The target is 50S ribosomal protein L7 from Acholeplasmataceae.

Target sequence: MKRLKDTCSPLNLGLAYRAKKLVHGTENSLTAIKSKQATLVIIAADASANTIKKITDKAQFYQIDYLIGFETKILSKAIGKSNIKVVSLLDEGFKKMFI

Starting minibinder: SALFEIYIPNDSDRESPQGNKASARGDEEAERKFREALSEIKNEDAKKALRIIFEKAREEAREKGETYLLSIIIDDKGQALISQRRVRPRLRSQ

In silico complex, binder last:
Amino acid sequence: MKRLKDTCSPLNLGLAYRAKKLVHGTENSLTAIKSKQATLVIIAADASANTIKKITDKAQFYQIDYLIGFETKILSKAIGKSNIKVVSLLDEGFKKMFI
Amino acid sequence: SALFEIYIPNDSDRESPQGNKASARGDEEAERKFREALSEIKNEDAKKALRIIFEKAREEAREKGETYLLSIIIDDKGQALISQRRVRPRLRSQ
């Protein structure tokens, strides 16, 4: 069930990135999904329809939870990158900060 | 913030010509809740994403005979977080 603490903060993505519990980018996320290392996939709301469908199809097939939200700028800034439309968390603890 | 939960019915009809009525009512209810959630979202990209996910979930539910739950949380700025889960019968929620 969805659980939200006050805010669903992108700041926790920066923590996950520094802890090496986050991969970023569509291809890295697909790899993490297929290996079932991903615990949560987060897709920018402004990602293309094709990206949304591709990632959500794979996440559903491998039974990985996903979240669509935040914009590309917000996701990218949270981890100190640019043009990041997809990130994947690799840790159950970090996943719980969102869901 | 607001929470919307939208159950996406599967196509559970069999041979009966009138077996569609429950599925049709579930589909109408899902559409109504989809419209309500959409009206609360302010961010246009999030609206577009919800439209994509809603239609995709309806197609998959029919194709695979699955029931899905879409959960949408809308914050006080009108931004949305959208997730989807497959609903399994009787998860022993005692």

All structures and changes in binding described here are predictions, not measurements.

## Design 1

The starting binder is our template, the best design so far, and receives D45R/I52W/K56N. Its D45 lies near the target's acidic D46 and E71, its I52 touches target A49, I52 and K53, and its K56 forms a salt bridge with target D57. The predicted annotation is strongly affinity-reducing. No reliable complex emerges, so blaming the bulky tryptophan or the lost salt bridge is guesswork.

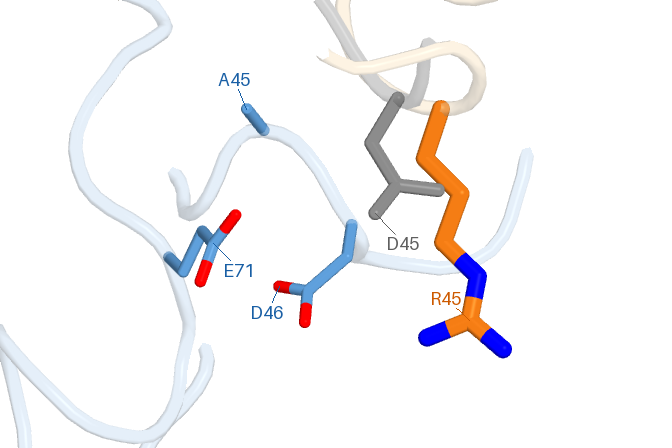
D45R near target A45, D46 and E71, with the old side chain gray, the new orange and target residues blue. These views use one predicted model apiece and draw its polar contacts as dashes; the text follows the consensus of the predictions, so the two can differ.

## Design 2

D45L/I52L/S83V revisits two of those helix positions and adds strand residue S83, which grazes target Y66 and L67. With these mutations, the binder is predicted to hold the target less firmly. V83 gains target L67 and I99, but L52 keeps only target I52, and binder L81 loses target C8 and F70. The lost packing may outweigh the gain.

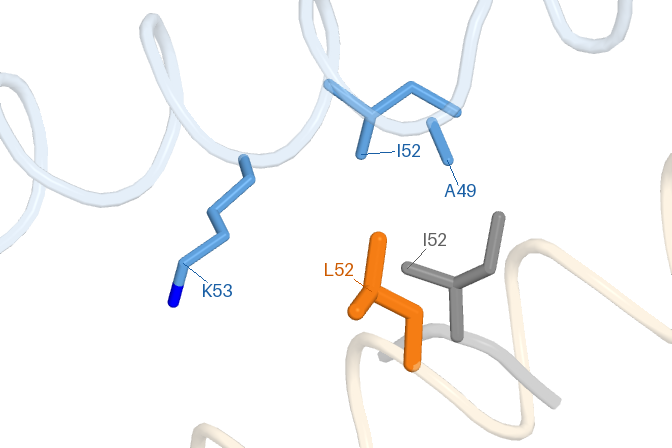
I52L with target A49, I52 and K53.

## Design 3

E60Y/Q84V replaces two hydrogen-bonding residues: helical E60 bonds to target Q60, and strand residue Q84 to target Y66. The mutant's predicted binding is diminished. The binder shifts, setting Y60 against target F61 and V84 against target Q60. These contacts may not repay the lost hydrogen bonds.

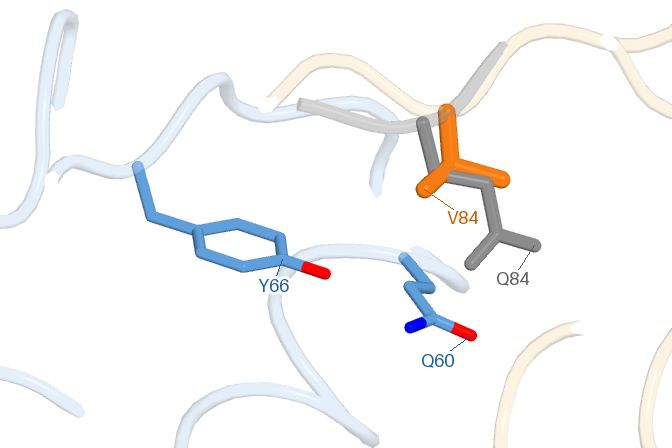
Q84V with target Q60 and Y66, the old binder overlaid on the new pose.

## Design 4

In I53A/I73R, helical I53 starts against target I52, T56 and I68, and strand residue I73 against target L4. The variant is predicted to be neither stronger nor weaker than the template, which stays. A53 touches target Y66, and R73 hydrogen-bonds to the backbone of target L4 and K5. Bonds lost to target Q60 and E71 may cancel the benefit.

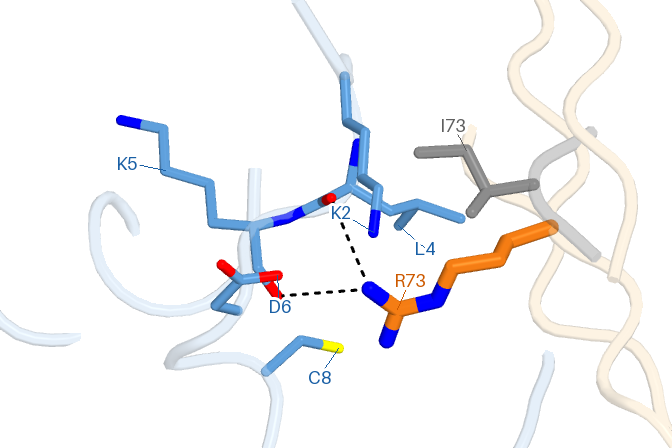
I73R with target K2, L4, K5, D6 and C8.

## Design 5

E5K/E60D/R86F shortens E60 and replaces strand residues E5 and R86, which brush target M1 and Q63 respectively. The computed annotation is affinity-reducing. The binder moves, and neither D60 nor F86 keeps a steady contact. Losing the hydrogen bond to target Q60 may contribute, but no mutation is isolated.

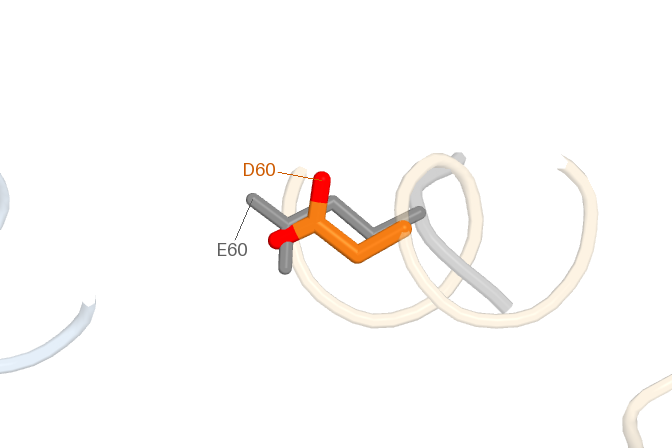
E60D, the old binder overlaid on the new pose, with no target residue near enough to draw.

## Design 6

I73Y/L81I/Q84F alters positions 73 and 84 again, along with strand residue L81, which nestles among target L4, C8, L67, G69 and F70. With this trio, the modelled binder holds on less firmly. In a shifted pose, Y73 adds target K5 and F84 meets target Q60 and Y66, but I81 retains only L67. Isoleucine branches nearer the backbone and may fit this hydrophobic patch poorly.

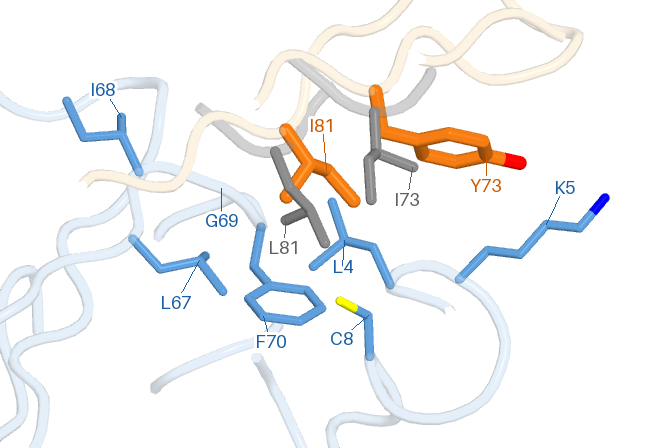
L81I and I73Y with target L4, K5, C8 and L67 through F70.

## Design 7

I73R/Q84V pairs two mutations seen separately, replacing the residues that touch target L4 and Y66. The mutant's predicted binding is enhanced, and it becomes the template. R73 has no steady partner, while V84 touches target Q60. The binder shifts so that its A80 backbone bonds to target I68, and its L81 trades target C8, G69 and F70 for I99. Valine favors strands and may support this pairing, although it did not rescue design 3.

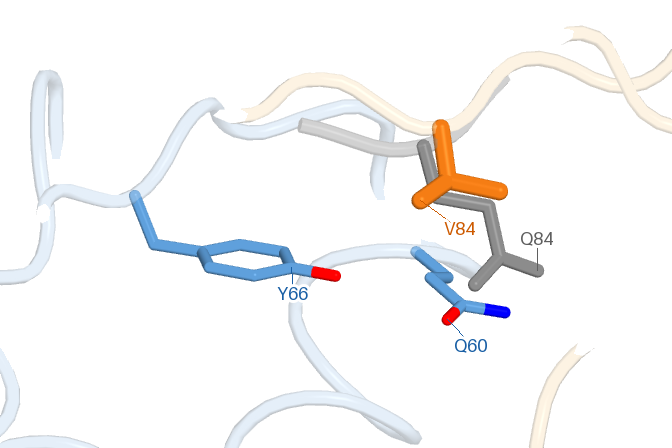
Q84V with target Q60 and Y66, the old binder overlaid on the new pose.

## Design 8

Next comes I53L/D75P. Binder I53 now contacts target I52, T56 and Y66, while strand residue D75 touches target D6 and bonds to the T7 backbone. This variant is predicted to be much the weaker binder. The pose changes, L53 moves toward target Y66 and I68, and P75 makes no lasting contact. Proline cannot supply aspartate's hydrogen bond and may also distort the strand.

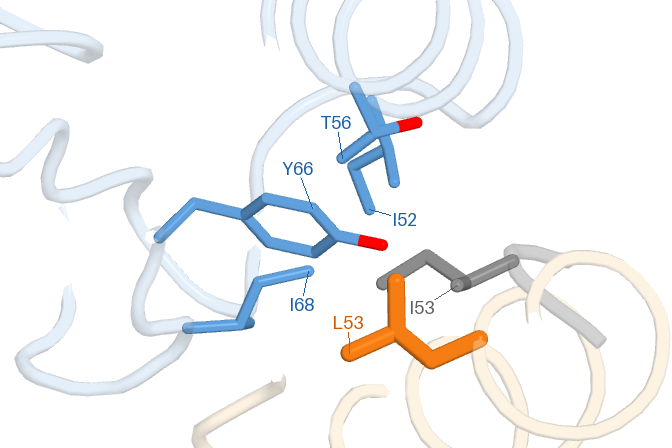
I53L with target I52, T56, Y66 and I68.

## Design 9

I53Y/A57E enlarges I53 and its helix neighbor A57, which only skims target Q60. The predicted annotation is strongly affinity-reducing. The complex cannot be modelled with confidence. One possibility is that larger side chains crowd this face of the helix.

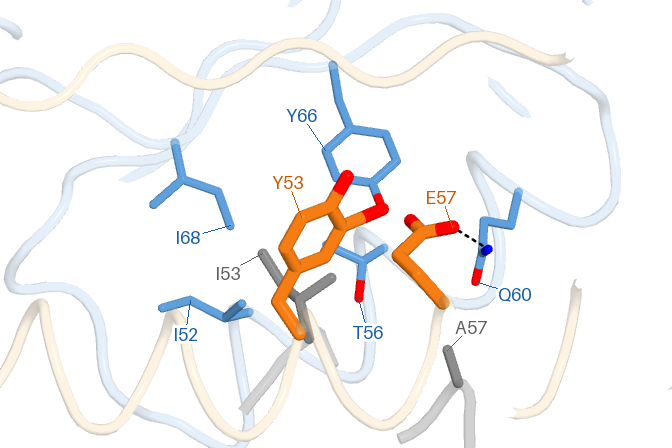
I53Y and A57E with target I52, T56, Q60, Y66 and I68.

## Design 10

In D45R/I82S, binder D45 starts against target A45 and D46. Strand residue I82 rests on target Y66 and I68 and pairs with the Y66 backbone. With these changes, the binder is expected to hold far less firmly. R45 forms a salt bridge with target D46, but the pose shifts and S82 bonds to target I68 in place of binder A80. Complementary charge apparently cannot offset the lost hydrophobic cover and altered strand pairing.

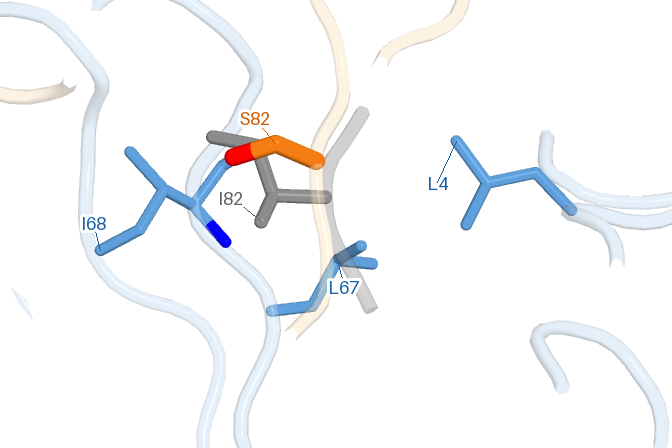
I82S with target L4, L67 and I68, the old binder overlaid on the new pose.

## Design 11

I53A/S83L trims I53, which lies against target I52, T56 and Y66, and enlarges S83, now in faint contact with target D65. Predicted binding is enhanced, making this mutant the template. L83 reaches hydrophobic target L4 and I99, A53 makes only light contact, and R73 bonds to the backbone of target K5 and D6. The smaller helix residue may let the binder settle while leucine adds packing, though their contributions cannot be separated.

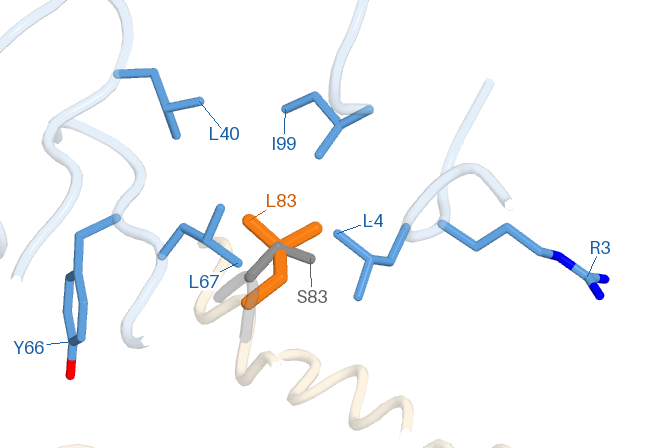
S83L with target R3, L4, L40, Y66, L67 and I99, the old binder overlaid on the new pose.

## Design 12

E60R/L83W/R85P changes that leucine, E60 beside target Q60, and strand residue R85, which touches target K2, D65 and I99 and bonds to the K2 backbone. The variant is computed to bind far more weakly than the template. R60 stays by target Q60 and W83 adds target K2 and R3, but P85 hardly reaches D65. Proline removes arginine's contacts and probably suits the strand poorly, while tryptophan may be too large.

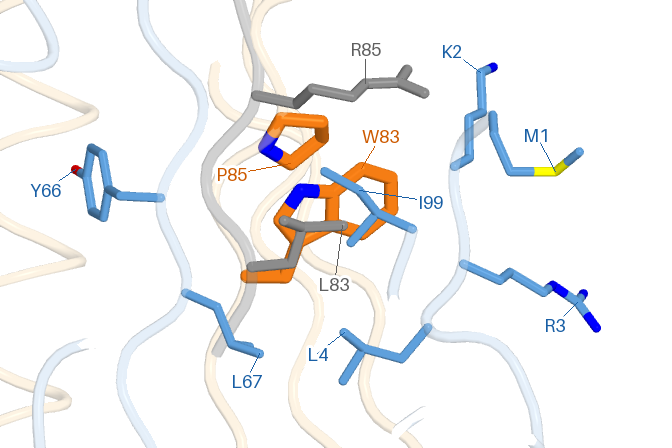
L83W and R85P with target M1 through L4, Y66, L67 and I99.

## Design 13

K48R/E60D/E66R shortens E60 beside target Q60 and replaces helical K48 and loop residue E66, which graze target A49 and Q63 respectively. The predicted annotation is affinity-enhancing, and all three mutations enter the template. R48 bonds to the backbone of target A47 and R66 to that of Q60, while D60 largely withdraws. Arginine's long reach toward backbone carbonyls is a plausible explanation.

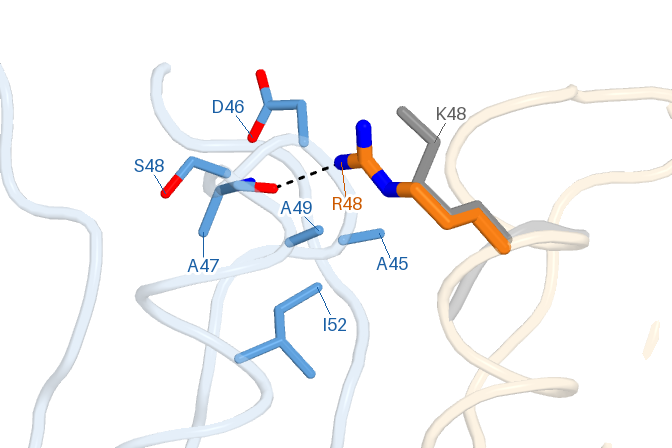
K48R with target A45 through A49 and I52.

## Design 14

D13A/K64R changes a loop residue and a helix residue, neither in steady contact with the target. With this pair, the binder is predicted to hold about as firmly, so the template stays. A13 remains out of contact and R64 reaches target F61. Hydrogen bonds lost to target K2 and D6 may offset that gain.

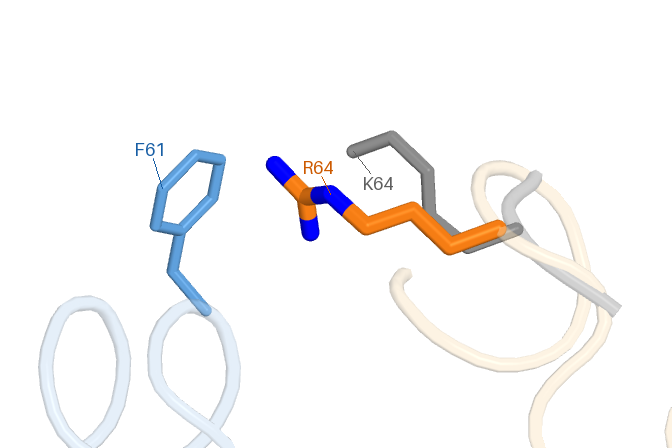
K64R with target F61.

## Design 15

R14Q/F34Y alters loop residue R14 and helical F34, which also lack regular target partners. Predicted binding is preserved, and the template is unchanged. Neither replacement engages the target, which probably explains the tolerance.

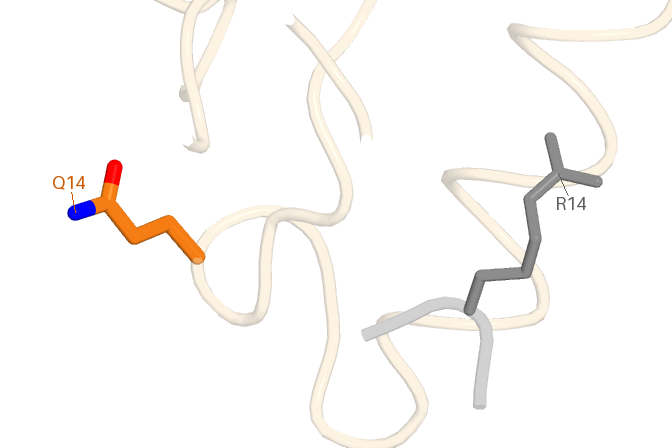
R14Q, the old binder overlaid on the new pose, with no target residue near enough to draw.

## Design 16

In L3D/A46L/R86P, strand residue L3 brushes target R3, helical A46 has no steady contact, and R86 hydrogen-bonds to target Q63. The variant is modelled as neither stronger nor weaker and is not kept. D3 loses contact, L46 touches target A45, and P86 meets target Q63 and D65. Binder Y68 now bonds to Q63, perhaps standing in for the arginine.

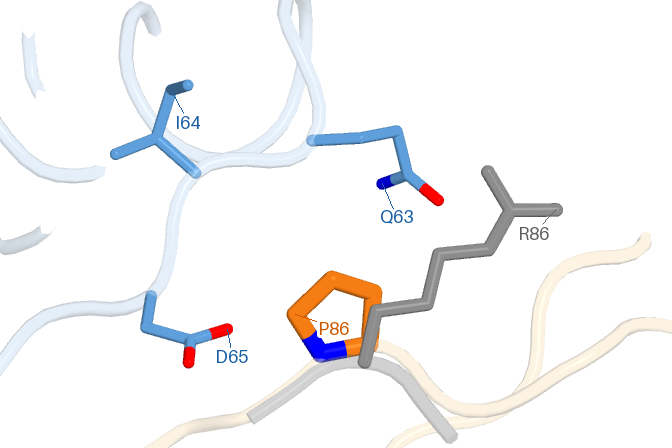
R86P with target Q63, I64 and D65.

## Design 17

R48K/I52F reverts the arginine bonded to target A47 and enlarges binder I52, which sits against target A49, I52 and K53. The predicted annotation is affinity-neutral, leaving the template in place. K48 loses the bond, while F52 trades target A49 for T56. Either the effects balance or neither matters much.

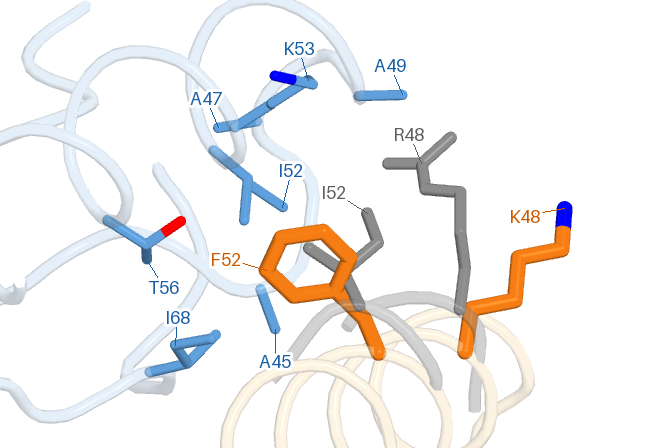
I52F and R48K with target A45, A47, A49, I52, K53, T56 and I68.

## The final design

Design 13 is the best overall, carrying K48R/I53A/E60D/E66R/I73R/S83L/Q84V. It has a confidently modelled interface and is predicted to bind far better than the starting binder.

Final sequence: SALFEIYIPNDSDRESPQGNKASARGDEEAERKFREALSEIKNEDAKRALRIAFEKAREDAREKGRTYLLSIRIDDKGQALILVRRVRPRLRSQ

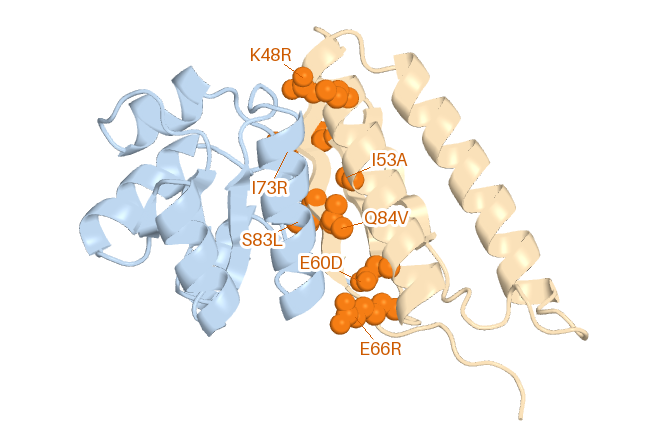
The final complex, with the target pale blue, the binder pale orange and side chains differing from the start as orange spheres.

## What this target wants

The predictions favor a hydrophobic strand paired with the target's own. The backbones of binder I82 and V84 bond to target I68 and Y66, while binder L81 and L83 cover the patch around target L4, C8, F70 and I99.

On the binder's helix, they favor a hydrophobic residue at 52, isoleucine or phenylalanine, beside a small one at 53, with K56 retained opposite target D57. Around the edges, binder arginines at 48, 66, 73 and 85 bond to the target's backbone, though the one at 48 appears replaceable.

The predictions argue against proline at binder positions 75 and 85, serine at 82, isoleucine at 81, leucine or tyrosine at 53, and tryptophan at 52 or 83. Both designs with arginine at 45 also fare badly, despite the acidic target residues nearby. Every one of these mutations comes with others, so each warning remains an inference.